# Mutating a minibinder against a luciferase family protein

The target was a luciferase family protein from Gammaproteobacteria, possibly a single domain of it. Its binding site consisted of an exposed β-strand, the neighbouring loops and the faces of two helices.

Target sequence: MPLSAADTDEHAEYLATSVYQRILALMRGHSLMQRPPVESMDGLWLPHEREAVASFLGLAMVGGPDKIRAKLDVLLEQTDADELIFTCDMYEHEDRLRSYEILAQVAHG

Starting minibinder, 86 residues: HSRREDLLIFVQPMNPDVNVEELKYAFALALGGDPAEIDEFFEEEFQDYFERYEAAKEAGDVEAVLRIQREILEAMREAMRERRRQ

Co-folded model of the target and the binder:
């Protein structure tokens, strides 16, 4: 499951645009070089491409601690999973570390 | 037991530029985030993986870098399953 966690939902959504751009590049057969986040995906994808990226992401968790906790609780109620594997494909090292910290806090605390 | 306490959570890094410190941090989620336990675990059982990882990074071998990240995840999952059986 893709993970993009930050201190706020708004910041997490901003950081997740790097992931959206990389999935879009994959669909277009373009370079998979990481791209920095952008304020909006407007003009970068067509409506059908936005839908395809959303389908590719599946059960992605994007948001602040409360949103991640709520999504995790729903997932655990709906599945018998004993293990969860997250991916974190954010552009900046420090933002990836913060996502890991948030996930650990939600999972353990 | 709460369902969350029995759950194993892992993070698979996807970026080939991730250094060894970030790899250890990503995998620490499965160990509960204790730095001393993380250092001991990774120094004794995973040293070969980290050496191969650094060599692949120095060689610019992106495919090998990403493959080794997945290999570490699989080894970590196996180790945590063994730990849970105690």
């Amino acid at each position: 499951m893709p993970l993009s966690a930050a201190d706020t939902d708004e910041h997490a959504e901003y950081l997740a645009t790097s992931v959206y751009q990389r999935i879009l590049a994959l669909m277009r057969g373009h370079s998979l070089m990481q791209r920095p986040p952008v304020e909006s995906m407007d003009g970068l994808w067509l409506p059908h491409e936005r839908e395809a990226v959303a389908s590719f992401l599946g059960l992605a968790m994007v948001g602040g601690p409360d949103k991640i906790r709520a999504k995790l609780d729903v997932l655990l109620e709906q599945t018998d999973a004993d293990e969860l594997i997250f991916t974190c494909d954010m552009y900046e090292h420090e933002d990836r570390l913060r996502s890991y910290e948030i996930l650990a806090q939600v999972a353990h605390g | 037991h709460s369902r969350r306490e029995d759950l194993l959570i892992f993070v698979q890094p996807m970026n080939p530029d991730v250094n060894v410190e970030e790899l250890k941090y990503a995998f620490a989620l499965a160990l509960g985030g204790d730095p001393a336990e993380i250092d001991e675990f990774f120094e004794e059982e995973f040293q070969d993986y980290f050496e191969r990882y650094e060599a692949a990074k120095e060689a610019g071998d992106v495919e090998a870098v990403l493959r080794i990240q997945r290999e570490i995840l699989e080894a970590m999952r196996e180790a945590m399953r063994e730990r849970r059986r105690q």

In the starting complex, a binder strand paired with target residues D82 to F86, while binder helix 1 lay along the target helix running from H93 to H108. Every structure and effect described here came from computation rather than measurement. Each trial made one mutation in the parent, meaning the best design up to that point, and only improvements were carried forward.

## Trial 1: R81H

R81H, in binder helix 3, left predicted affinity about the same. The arginine had formed a salt bridge with target E83, and histidine hydrogen-bonded to it instead. Binder R77 kept its own salt bridge to E83 and now also packed against it, which may have cushioned the change.

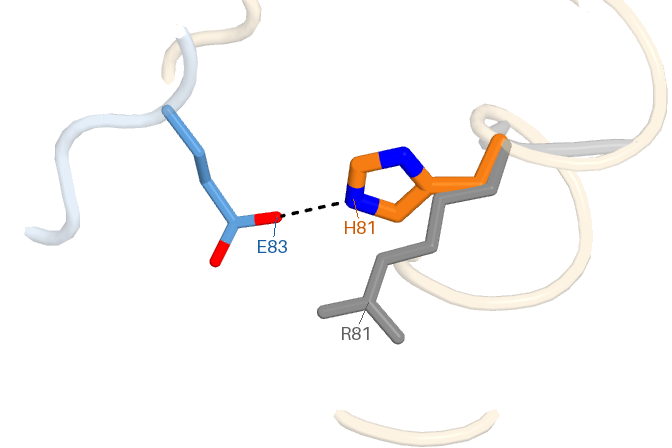
R81H beside target E83, with the old side chain in gray, the new one in orange and the target residue in blue. In every panel, a dashed line is a polar contact in that particular model; only those that persist from model to model count as bonds in the text.

## Trial 2: Y25F

With Y25F in helix 1, the design was neither a better nor a poorer predicted binder. Removing the hydroxyl cost a hydrogen bond to target E101, but the ring still lay against target L97 and Y100 and also touched E101. That hydrogen bond apparently contributed little.

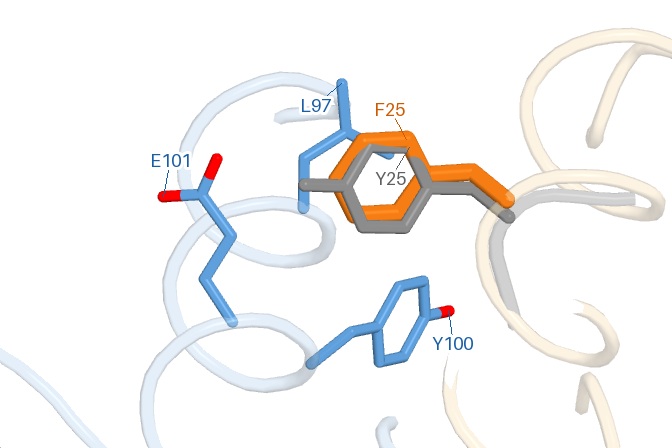
Y25F with target L97, Y100 and E101.

## Trial 3: A26V

The helix 1 mutation A26V made no appreciable difference to predicted affinity. Alanine and valine both rested on target Y100, so the extra bulk seemed to fit without finding a new partner. Elsewhere, binder M14 picked up a backbone hydrogen bond to target R22.

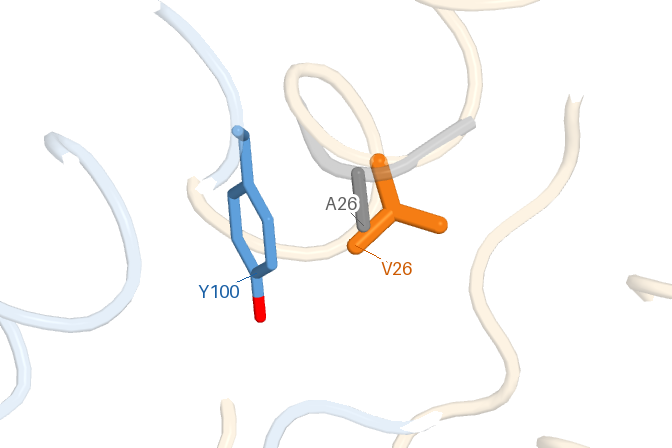
A26V next to target Y100.

## Trial 4: E22F

E22F, also in helix 1, gave a far poorer predicted binder. The glutamate had formed a salt bridge with target R96 and hydrogen bonds with target H93 and Y100, while nestling against these residues and L97. Phenylalanine offered neither the charge nor the hydrogen-bonding oxygens, a likely reason why the mutant could not be placed reliably on the target.

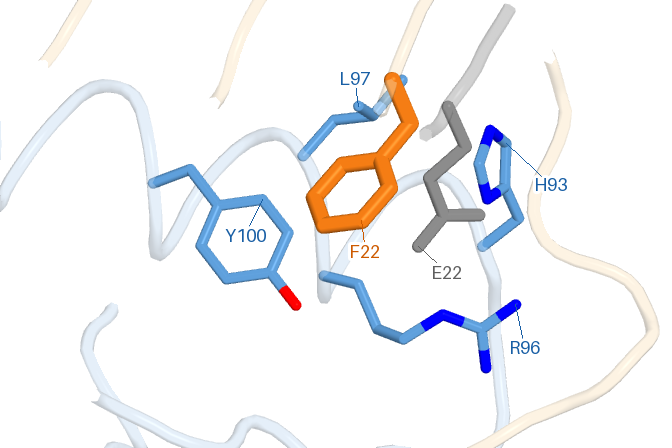
E22F among target H93, R96, L97 and Y100.

## Trial 5: E22R

When E22R was made at the same position, predicted affinity fell steeply, and again the binding arrangement was uncertain. Arginine was polar, but would have brought a positive charge toward target R96. Together, the two substitutions suggested that this spot called for a carboxylate.

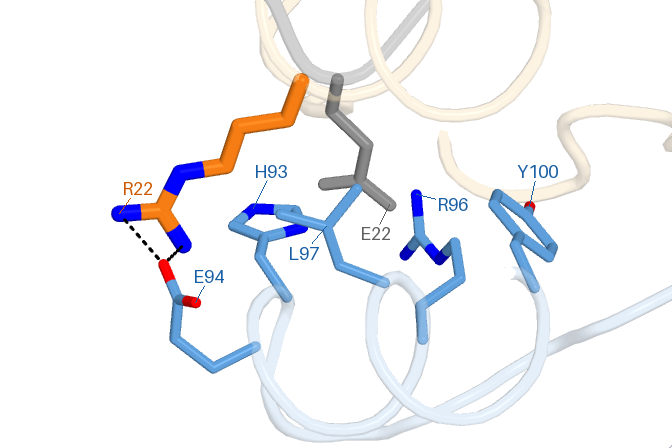
E22R with target H93, E94, R96, L97 and Y100.

## Trial 6: I9M

After I9M in the binder strand, predicted affinity held steady. Methionine covered the same hydrophobic patch as isoleucine, made of target F86, L103 and A107, as might be expected of a flexible side chain of similar size. Binder R4 gained contact with target L72 but lost its hydrogen bond to the backbone of target V106.

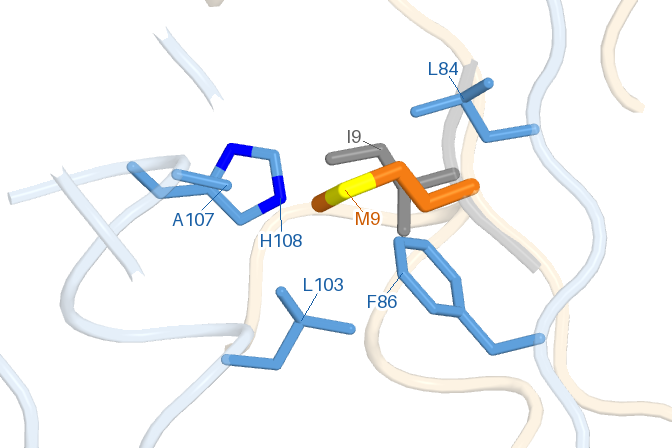
I9M and nearby target residues, including F86, L103 and A107.

## Trial 7: F10E

F10E, at the next strand position, caused a large fall in predicted affinity. The phenylalanine had leaned on target E83 while its backbone paired with target L84 and F86. No dependable model of the mutant complex emerged. A negative charge beside E83 and the hydrophobic target I85 may have disrupted the strand pairing.

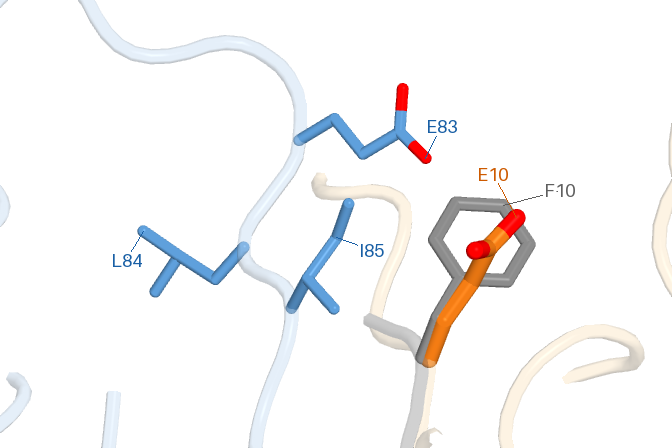
F10E alongside target E83, L84 and I85.

## Trial 8: Y25H

Y25H, in helix 1, gave a better predicted binder, which became the parent. Tyrosine had contacted target L97 and Y100 and hydrogen-bonded to E101, whereas histidine kept only the L97 contact. The contacts therefore did not explain the gain. Since phenylalanine had been neutral, a smaller, more polar ring may simply have suited the position.

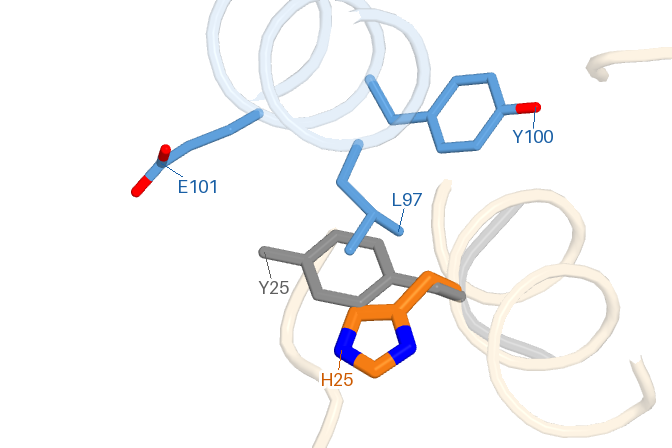
Y25H with target L97, Y100 and E101.

## Trial 9: I9W

Adding the strand mutation I9W to the Y25H parent made it a poorer predicted binder. Tryptophan still met target F86 and L103, but touched A104 in place of A107. Other contacts shifted too: binder F10 left target I85, binder L29 traded target L103 for E101, and binder R4 reached target L72. The patch that accepted methionine was probably too tight for so large a ring.

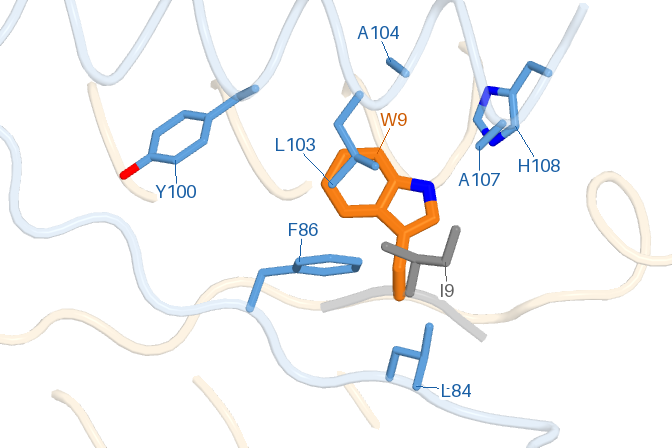
I9W amid target residues including F86, L103, A104 and A107.

## Trial 10: Q12L

With Q12L, further along the binder strand, predicted affinity fell. Backbone pairing with target F86 survived, and the only contact lost was the hydrogen bond from binder R4 to the backbone of target V106. I9M had lost that bond without penalty, so the cause remained unclear.

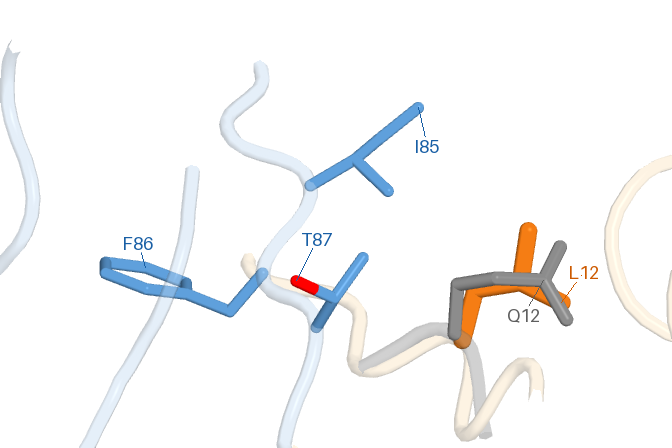
Q12L beside target I85, F86 and T87.

## Trial 11: V11I

The strand mutation V11I produced a predicted binder on a par with the parent. Both branched, hydrophobic side chains sat against target Y100. Binder I9 lost touch with target A107, and binder L29 with target Y100, at no evident net cost.

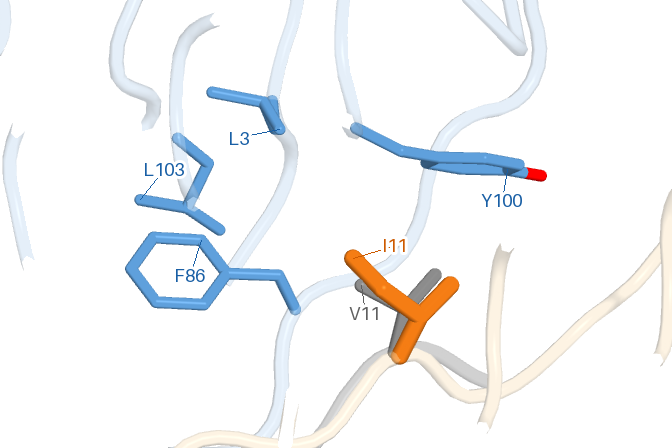
V11I with target L3, F86, Y100 and L103.

## Trial 12: G33N

G33N, in the loop after helix 1, yielded a poorer predicted binder. Glycine had only grazed target A104 and H108, and asparagine made no lasting contact with the target. So small a change hardly explained the result, though the loop may have needed a backbone shape that glycine adopts more easily.

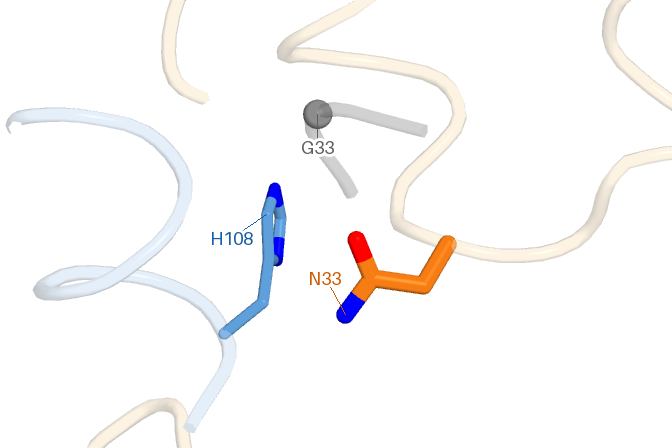
G33N near target H108, with the old binder superimposed on the new pose.

## Trial 13: R77N

Following R77N in helix 3, predicted affinity fell sharply. Arginine had formed a salt bridge with target E83 and lain across target I85. Asparagine, shorter and uncharged, held on to neither, which plausibly accounted for the drop. Binder L29 also lost target Y100. A new salt bridge from binder D17 to target R96 and contact between binder R4 and target L76 did not compensate.

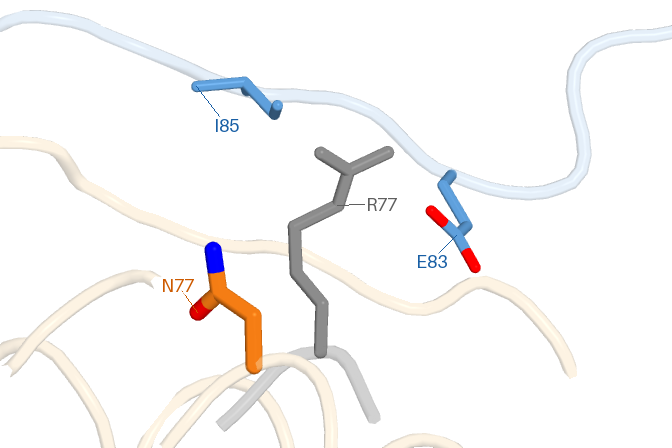
R77N with target E83 and I85.

## Trial 14: F10L

F10L, in the binder strand, left predicted affinity essentially unchanged. Leucine preserved the packing against target E83 and I85 and the backbone bonds to L84 and F86. Set beside F10E, this suggested that the position needed a hydrophobic side chain, though not necessarily a ring. Binder R77 shifted its packing from target I85 to E83.

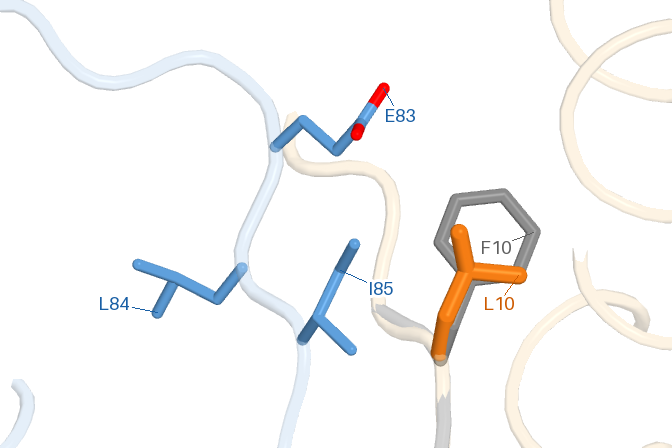
F10L alongside target E83, L84 and I85.

## Trial 15: L29V

With L29V in helix 1, predicted affinity rose, and the mutation joined Y25H in the parent. Like leucine, valine contacted target Y100, L103 and A104 and made a backbone hydrogen bond to target H108. The shorter side chain may have let the helices sit together more comfortably, but the unchanged contacts offered no direct explanation.

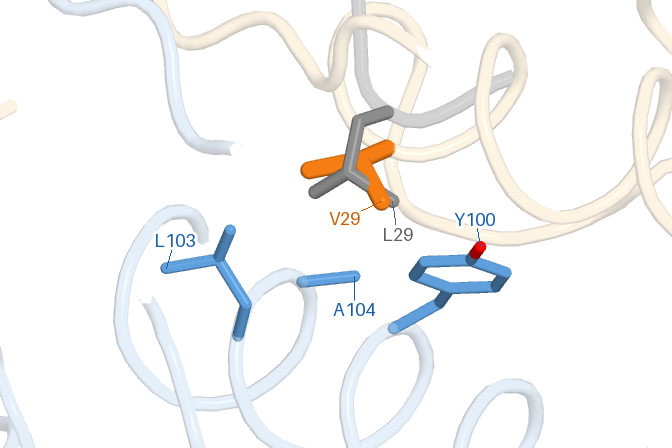
L29V with target Y100, L103 and A104.

## Trial 16: N19D

N19D, in the loop before helix 1, had no clear effect on predicted affinity and was not kept. Asparagine and aspartate each only brushed target H93, so the added charge seemed to find no firm partner. Binder R4 lost its contact with target A107.

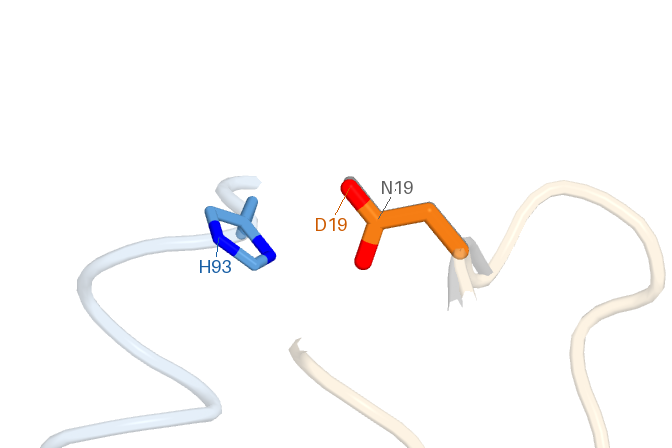
N19D near target H93.

## The final design: Y25H and L29V

The best design carried Y25H and L29V and was a far better predicted binder than the starting one, with a confidently modelled interface.

Final sequence: HSRREDLLIFVQPMNPDVNVEELKHAFAVALGGDPAEIDEFFEEEFQDYFERYEAAKEAGDVEAVLRIQREILEAMREAMRERRRQ

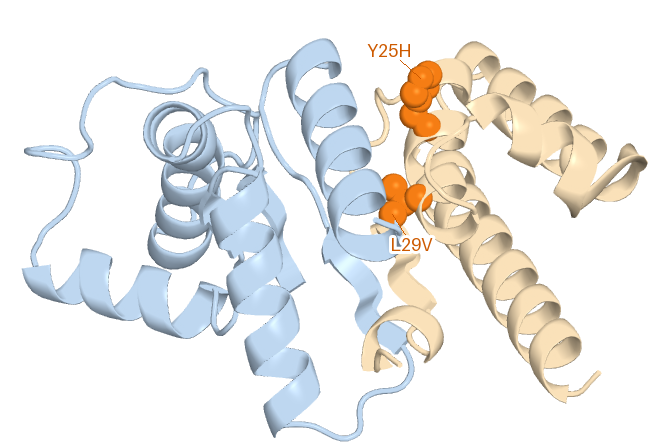
The whole final complex, with the target in pale blue, the binder in pale orange and the side chains changed by Y25H and L29V as orange spheres.

## What the target wanted from a binder

The predictions favored a binder strand whose L8, F10 and Q12 paired through the backbone with target D82, L84 and F86. Its side chains worked as moderately sized hydrophobes: isoleucine or methionine at 9, phenylalanine or leucine at 10, and valine or isoleucine at 11. Binder R3, R4 and L7 extended the interface but were never varied.

Complementary charges appeared to anchor the binder helices, with E22 facing target R96, H93 and Y100, and R77 reaching target E83. Binder R81 was more forgiving. Further along helix 1, the predictions preferred smaller side chains than the originals at two positions: histidine at 25 against target L97, and valine at 29 against target Y100, L103 and A104.

The changes most clearly to avoid were replacing binder E22 with an aromatic or basic residue, replacing R77 with a short neutral one, and putting an acid at position 10. Tryptophan at 9, leucine at 12 and asparagine at 33 also lowered predicted affinity, though less severely.